Mutations in a nanobody designed against an alphaproteobacterial tRNA-binding protein

The target is a tRNA-binding protein from Alphaproteobacteria, possibly a single domain of it: MPDFFDIELRVGEIVKAETFAEAKKPAYKLWINFGAALGIKTSSAQITSLYTTQMLIGKLVIAVTNLEPKQVGPFISEVLLLGVDGKNDGDIILIAPDDKADIGNRVH

The binder is a nanobody (VHH), numbered sequentially along its chain, with this starting sequence: EVQLVESGGGLVQTGDSLRLSCAASGSTSGIKMMAWFRQAPGKQRELVARVRSSGSTYYADFAKVRFTISRDTAKQTVYLQMSSLRPEDTAVYYCAVRISDTLYWGQGTQVTVSS

Predicted complex (target, then binder):
């Protein structure tokens, strides 16, 4: 099992979101800004029940940034967004820091 | 309840500069981000640049060199300085602000760049 300190969790900002038509389950393709050092990373996220693509632009998120990239159809998913289940089946509520958090900062 | 009014668009020639302005009024407390988007005919609306309440900026790749976003916090106004304009910059430019989990939009201002 990985130690909590072995997992890098960082603040990111969604700057682009598109419907992922090729996905087997409803999902978005996301482009997430992690600041100058890490730059833009991609994610495939099954968050379509509670979020529109427009709601996502500018939203701060927490993501795992030190996992191996994963091929999802024609798309590479580089980071994993943190979320919790919502009320209904398939609802995912994204975990986010307070608005003052600096983009790219690590959770500790 | 927030209102956004864009200005500064127009018809210009390749190589010209334009400065877009967007004034936010009404319920402006809690603005987390002010941004410019653009939408060319037949294309999806895309982020050009945004400035967060912290002052941090982000630019799309096509905008990094030629465009500068800035804001006047006292006036609740965001600007987009566009330089070295090209015909492919022709679009309706939209101001947006994020309050809570919602983006609010202006009506847009047309920028047309002729050859």

All structures and outcomes are computed, and the rankings express predicted interface quality that no experiment has checked.

The mutant Y58H/R98I is far inferior by the score to the starting design, which remains the current lead. In the lead, binder Y58 in CDR2 rests against target V15, N33 and I40, while binder R98 in CDR3 hydrogen-bonds to the backbone of target M55 and I57. The mutant cannot be placed reliably on the target. Isoleucine has no side-chain hydrogen-bond donor, and histidine offers a smaller, more polar ring, so either mutation could be responsible.

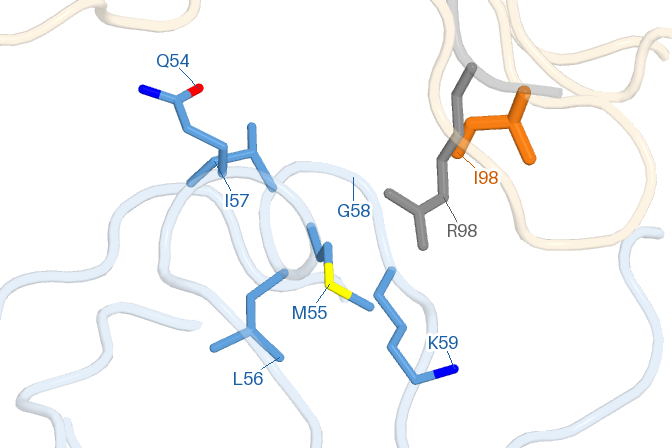
Binder mutation R98I beside target Q54 to K59, with the old side chain in gray, the new one in orange and target residues in blue. Each close-up shows one of several predicted models, with close polar atoms joined by dashes; the text follows the consensus of the predictions, so the two can differ.

R52K/Y58P also proves far inferior by the score. Binder R52 in CDR2 forms salt bridges with target E13 and D99, hydrogen-bonds to the backbone of target G58 and lies against target L60. Lysine keeps the charge but lacks the branched guanidinium group that can serve several partners at once, while proline removes the aromatic ring and constrains the backbone. No dependable binding geometry emerges, and the two effects cannot be separated.

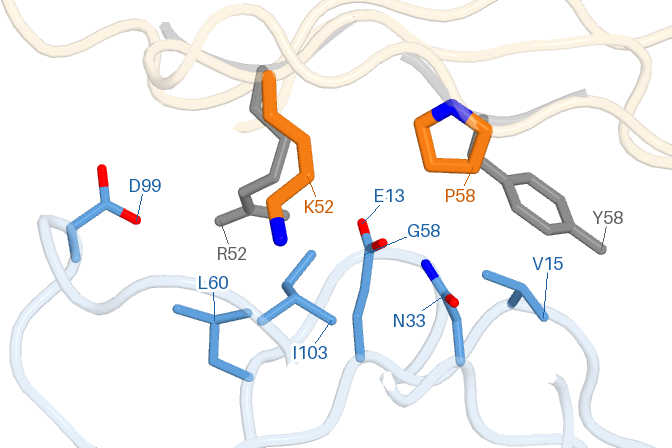
R52K/Y58P laid onto the earlier design's pose, with target E13, V15, N33, G58, L60 and D99.

Y58F/L103Q is level with the current lead by the score and is not kept. Binder F58 covers the same target residues as tyrosine, V15, N33 and I40, which suggests that the ring matters more than its hydroxyl. In CDR3, L103 only grazes target Q54 and I57, whereas Q103 hydrogen-bonds to the target I57 backbone. Framework residues R45 and L47 gain contacts with target Q54 and I57, respectively, but binder R52 loses its bond to target G58, so gains and losses may cancel.

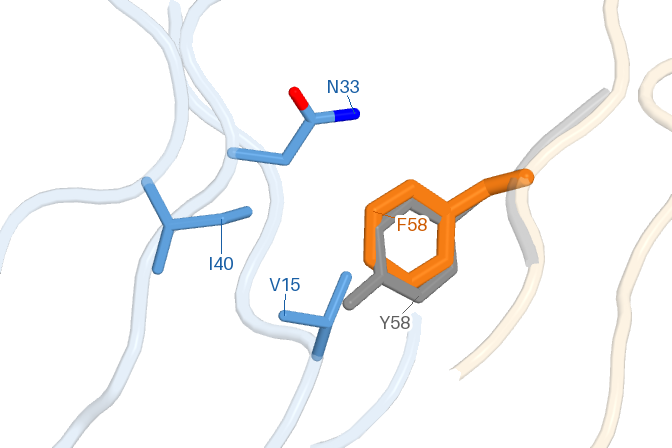
Y58F with target V15, N33 and I40.

The single mutant R98K is superior by the score and becomes the current lead. Lysine preserves the hydrogen bonds to the backbone of target M55 and I57 and the contact with target G58. Unlike arginine, it no longer presses against target K59 or holds a positive charge close to it, so relief of repulsion is a plausible explanation. Binder M33 also gains a contact with target I57, although the salt bridge from binder D101 to target K59 is absent in this model.

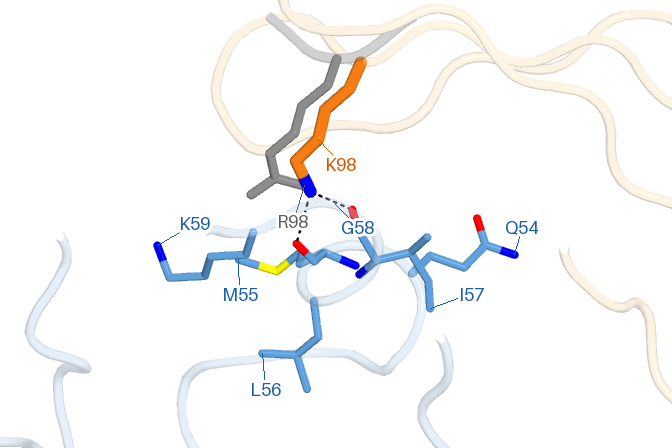
R98K with target M55, I57, G58, K59 and their neighbors.

With R50K, the design becomes far inferior by the score. Binder R50 in CDR2 lies against target E13 and forms a salt bridge with it, and the lysine mutant has no reliably predicted placement. Positive charge alone appears insufficient here. The reach of arginine and its flat group of hydrogen-bond donors probably suit this carboxylate better.

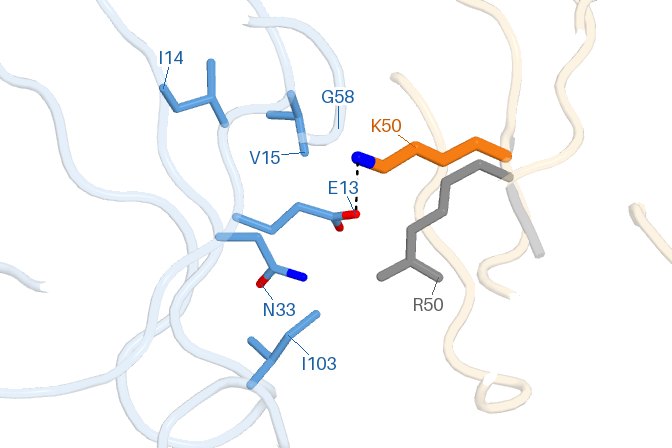
R50K with target E13, V15, N33 and nearby residues.

D101F is inferior by the score. In the current lead, binder D101 in CDR3 sits against target M55, whereas phenylalanine makes only glancing contact with target M55 and K59. The rigid ring seems to fit this spot poorly, giving up a negative charge near the target lysine without gaining useful packing.

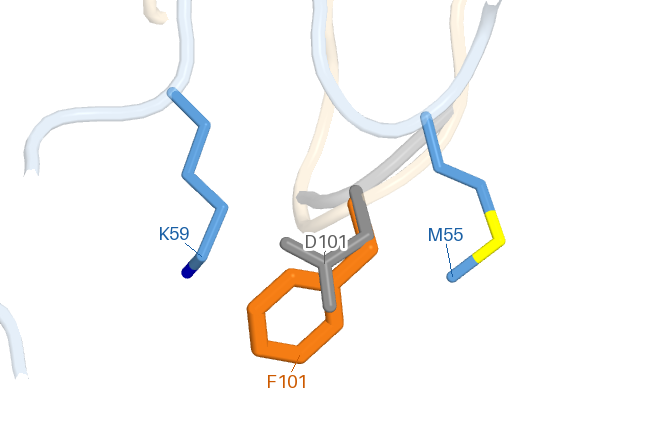
D101F with target M55 and K59.

The double mutant R52I/L103S comes out far inferior by the score, and its position on the target is uncertain. Isoleucine can supply neither the salt bridge from binder R52 to target E13 nor the hydrogen bond to the target G58 backbone. Serine also removes most of the leucine side chain that rests on target Q54 and I57 in the current lead. Both losses may contribute.

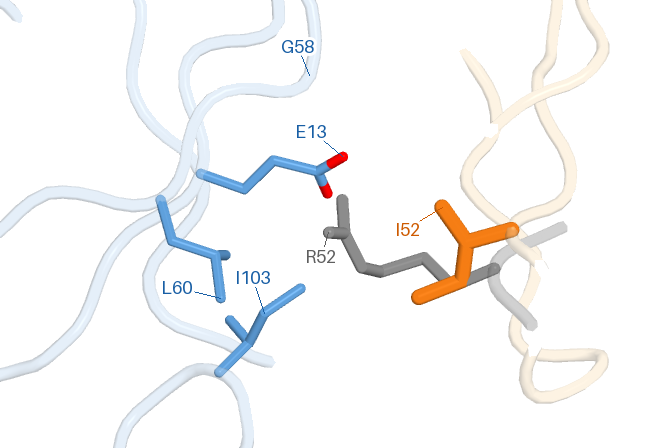
R52I with target E13, G58, L60 and I103.

S54T/T57I is superior by the score, and both mutations join R98K in the current lead. Neither original CDR2 residue has a persistent contact with the target. Afterward, binder T54 just brushes target D99 and K100, and binder I57 still makes no lasting contact. These contacts do little to explain the gain. An effect on the shape of CDR2 is possible, but neither mutation is tested alone.

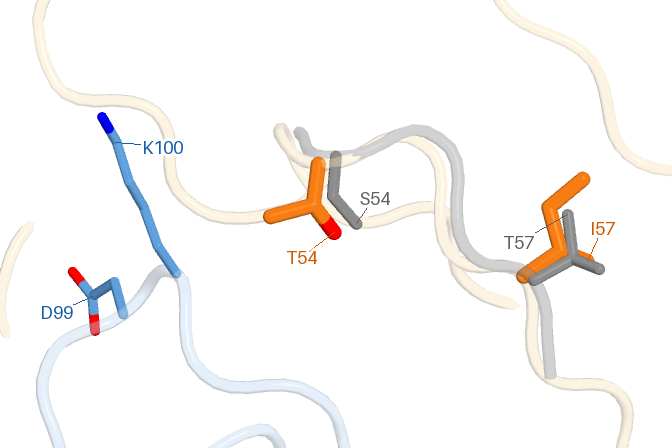
S54T/T57I with target D99 and K100.

By the score, S56F/D101G is far inferior to the current lead. Binder S56 in CDR2 lies at the edge of target I103, and binder D101 has only faint contact with target M55 and K59 in this lead. The mutant yields no trustworthy model of the complex, which the loss of such light contacts hardly explains. A bulky ring may disturb CDR2, or glycine may loosen CDR3.

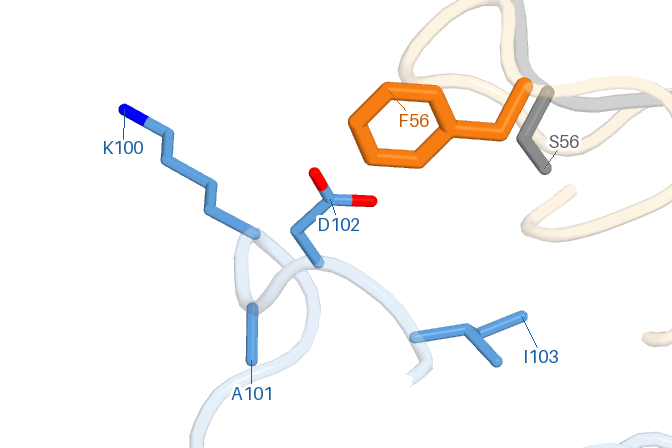
S56F with target K100, A101, D102 and I103.

L103F leaves the design essentially unchanged by the score and is set aside. Binder L103 rests on target Q54, whereas the phenylalanine rests on target I57. Binder M33 meanwhile loses its contact with target I57, and framework W105 loses both its hydrogen bond and its packing with target Q54. The larger side chain appears to redistribute contacts without a net benefit.

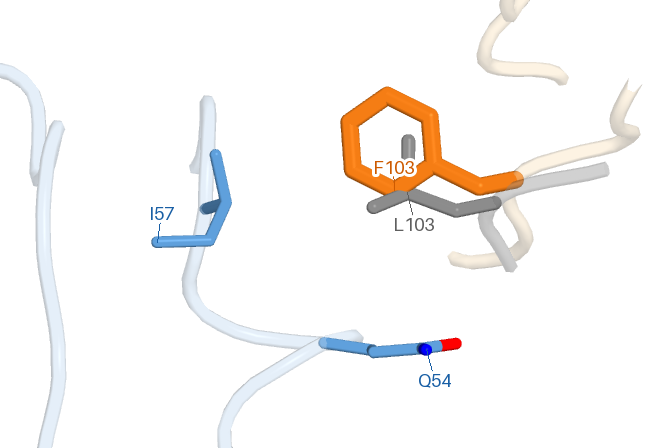
L103F with target Q54 and I57.

K32S/Y58W is comparable to the current lead by the score, and the lead is retained. Binder K32 in CDR1 lies against target D99 and forms a salt bridge with it, while serine scarcely reaches it. Binder R52 picks up a salt bridge to that aspartate, perhaps in compensation. Binder W58 occupies the same patch of target V15, N33 and I40 as tyrosine. Elsewhere, binder T54 and K98 gain contacts with target K100 and G58, respectively, and binder M33 loses target I57.

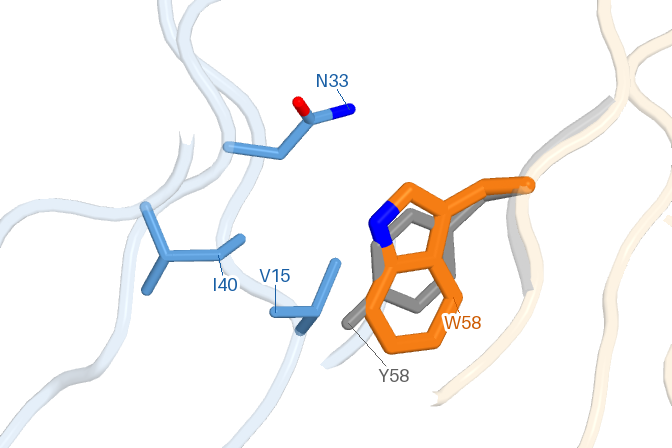
Y58W, from K32S/Y58W, with target V15, N33 and I40.

Y58W/S100G is superior by the score, and both mutations are carried into the current lead. Binder W58 again lies on target V15, N33 and I40, and CDR3 position 100 has no stable target contact as either serine or glycine. Binder R50 gains packing against target E13, as does binder K98 against target G58. The broader indole may cover its largely hydrophobic patch more fully, and glycine may let CDR3 settle more easily. Since Y58W brings no net gain when paired with K32S and neither mutation is tested alone, the credit belongs to the pair.

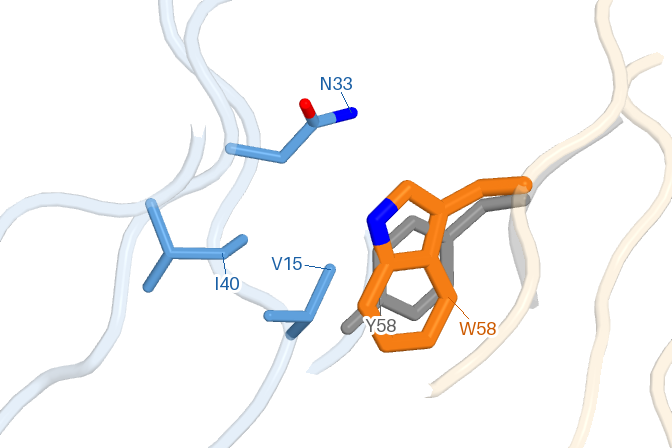
Y58W, from Y58W/S100G, with target V15, N33 and I40.

The mutant R50G/T54G is far inferior by the score. Binder R50 gives up its salt bridge and packing with target E13, binder T54 gives up its contact with target K100, and neither glycine engages the target. Binder R52 gains packing on target E13 and I103, and binder K98 on target I57, while binder W105 loses its packing on target Q54. Given the result for R50K, losing the arginine is a likely cause, although T54G may add to it.

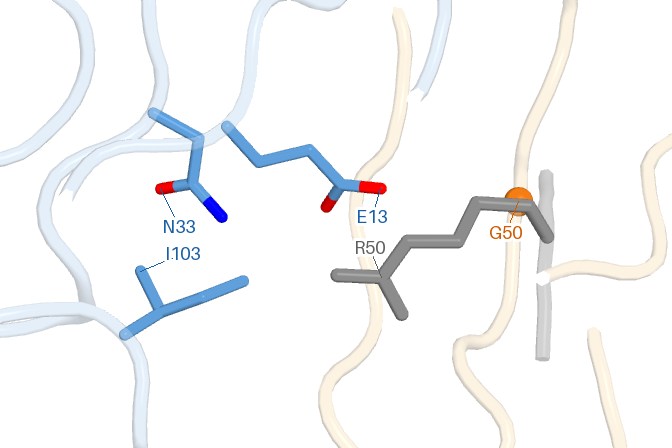
R50G with target E13, N33 and I103.

R52V, made alone, is far inferior by the score and leaves no credible predicted arrangement of the two proteins. Valine is short and nonpolar, so it cannot reproduce the salt bridge to target E13 or the hydrogen bond to the target G58 backbone, and it may not reach target L60. This single mutation suggests that losing binder R52 could account for the outcomes of the earlier double mutants at this position.

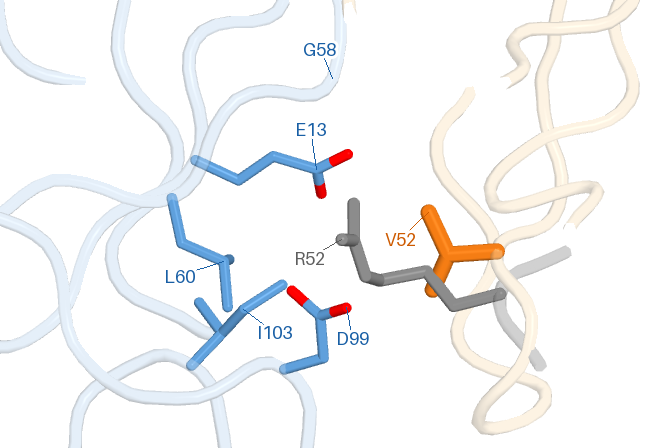
R52V with target E13, G58, L60, D99 and I103.

R52L is likewise far inferior by the score. Leucine makes only a marginal contact with target E13, with none of the arginine's polar bonds or its packing on target L60, and binder K98 loses its contact with target G58. Together with the lysine, isoleucine and valine mutants, this points to a site that needs the length, charge and hydrogen-bonding pattern of arginine in combination.

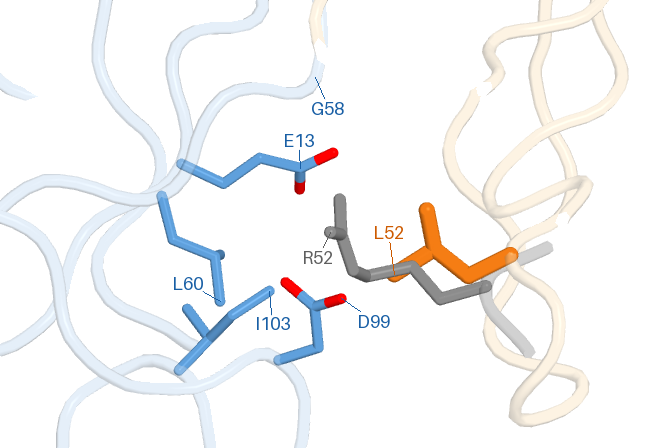
R52L with target E13, G58, L60, D99 and I103.

For D101L, the design is on a par with the current lead by the score, and the mutation is not adopted. Binder D101 forms a salt bridge with target K59 in this lead, and leucine replaces it with packing against target M55 and K59. Nonpolar contact with the methionine and the lysine's hydrocarbon chain apparently offsets the lost ion pair. Phenylalanine, tried in an earlier lead, makes no such close contact.

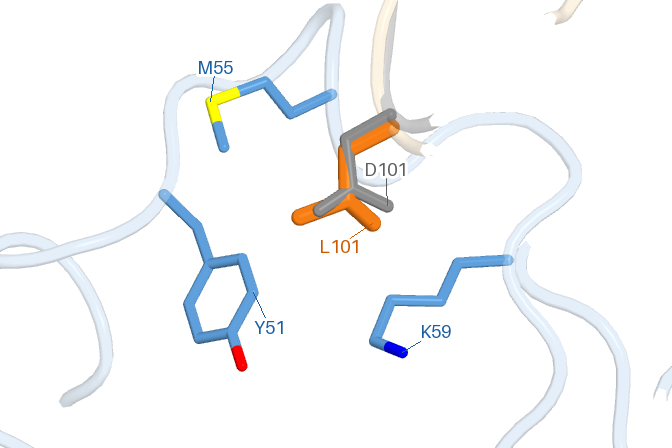
D101L with target Y51, M55 and K59.

S56Y is far inferior by the score. Binder S56 only skims target I103, whereas tyrosine lies against target D102 and hydrogen-bonds to it. These added contacts do not explain the decline. Both mutants with an aromatic residue here fare poorly, which suggests that bulk at this point in CDR2 is hard to accommodate.

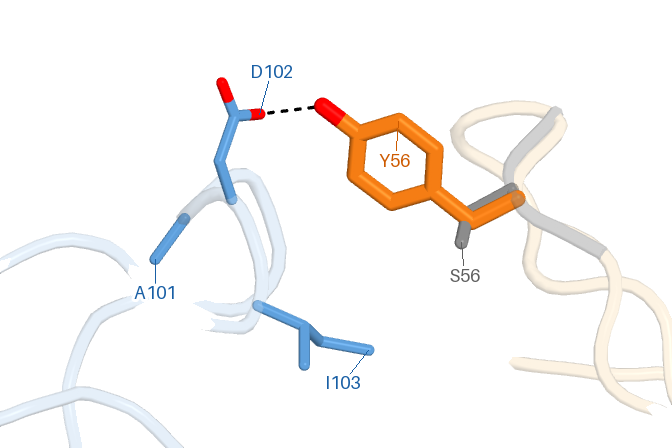
S56Y with target A101, D102 and I103.

The best design overall carries S54T/T57I/Y58W/R98K/S100G. It is far superior to the starting design by the score, and its interface is predicted with confidence. Its sequence is: EVQLVESGGGLVQTGDSLRLSCAASGSTSGIKMMAWFRQAPGKQRELVARVRSTGSIWYADFAKVRFTISRDTAKQTVYLQMSSLRPEDTAVYYCAVKIGDTLYWGQGTQVTVSS

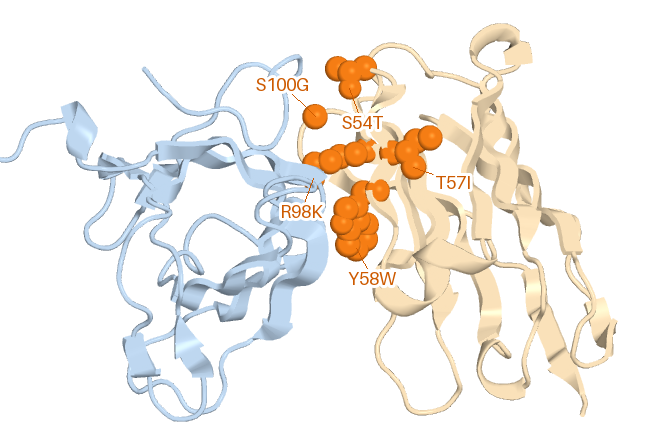
The whole final complex, with the target in pale blue, the binder in pale orange and the side chains that differ from the start as orange spheres.

For this target, the predictions favor arginine at binder positions 50 and 52. Both pair with target E13, and R52 also reaches the target G58 backbone and L60. They favor a large aromatic residue at binder position 58 over target V15, N33 and I40, with tryptophan in the best design and tyrosine or phenylalanine also workable. At binder position 98, they favor lysine, which donates hydrogen bonds to the backbone of target M55 and I57 without crowding target K59. Around these positions, binder M33 and F37 provide nonpolar contact with target I57, binder L47 with target V15, and binder W105 meets target Q54, although none of these four is varied.

The models allow more freedom at the edges. Binder position 101 accepts aspartate or leucine beside target K59, position 103 accepts leucine or phenylalanine, and the salt bridge from binder K32 to target D99 appears dispensable, at least alongside W58. Binder T54, I57 and G100 are supported only as members of pairs. The predictions argue against replacing either arginine, even with lysine, against phenylalanine at binder position 101, and against aromatic bulk at binder position 56, even when it adds contacts.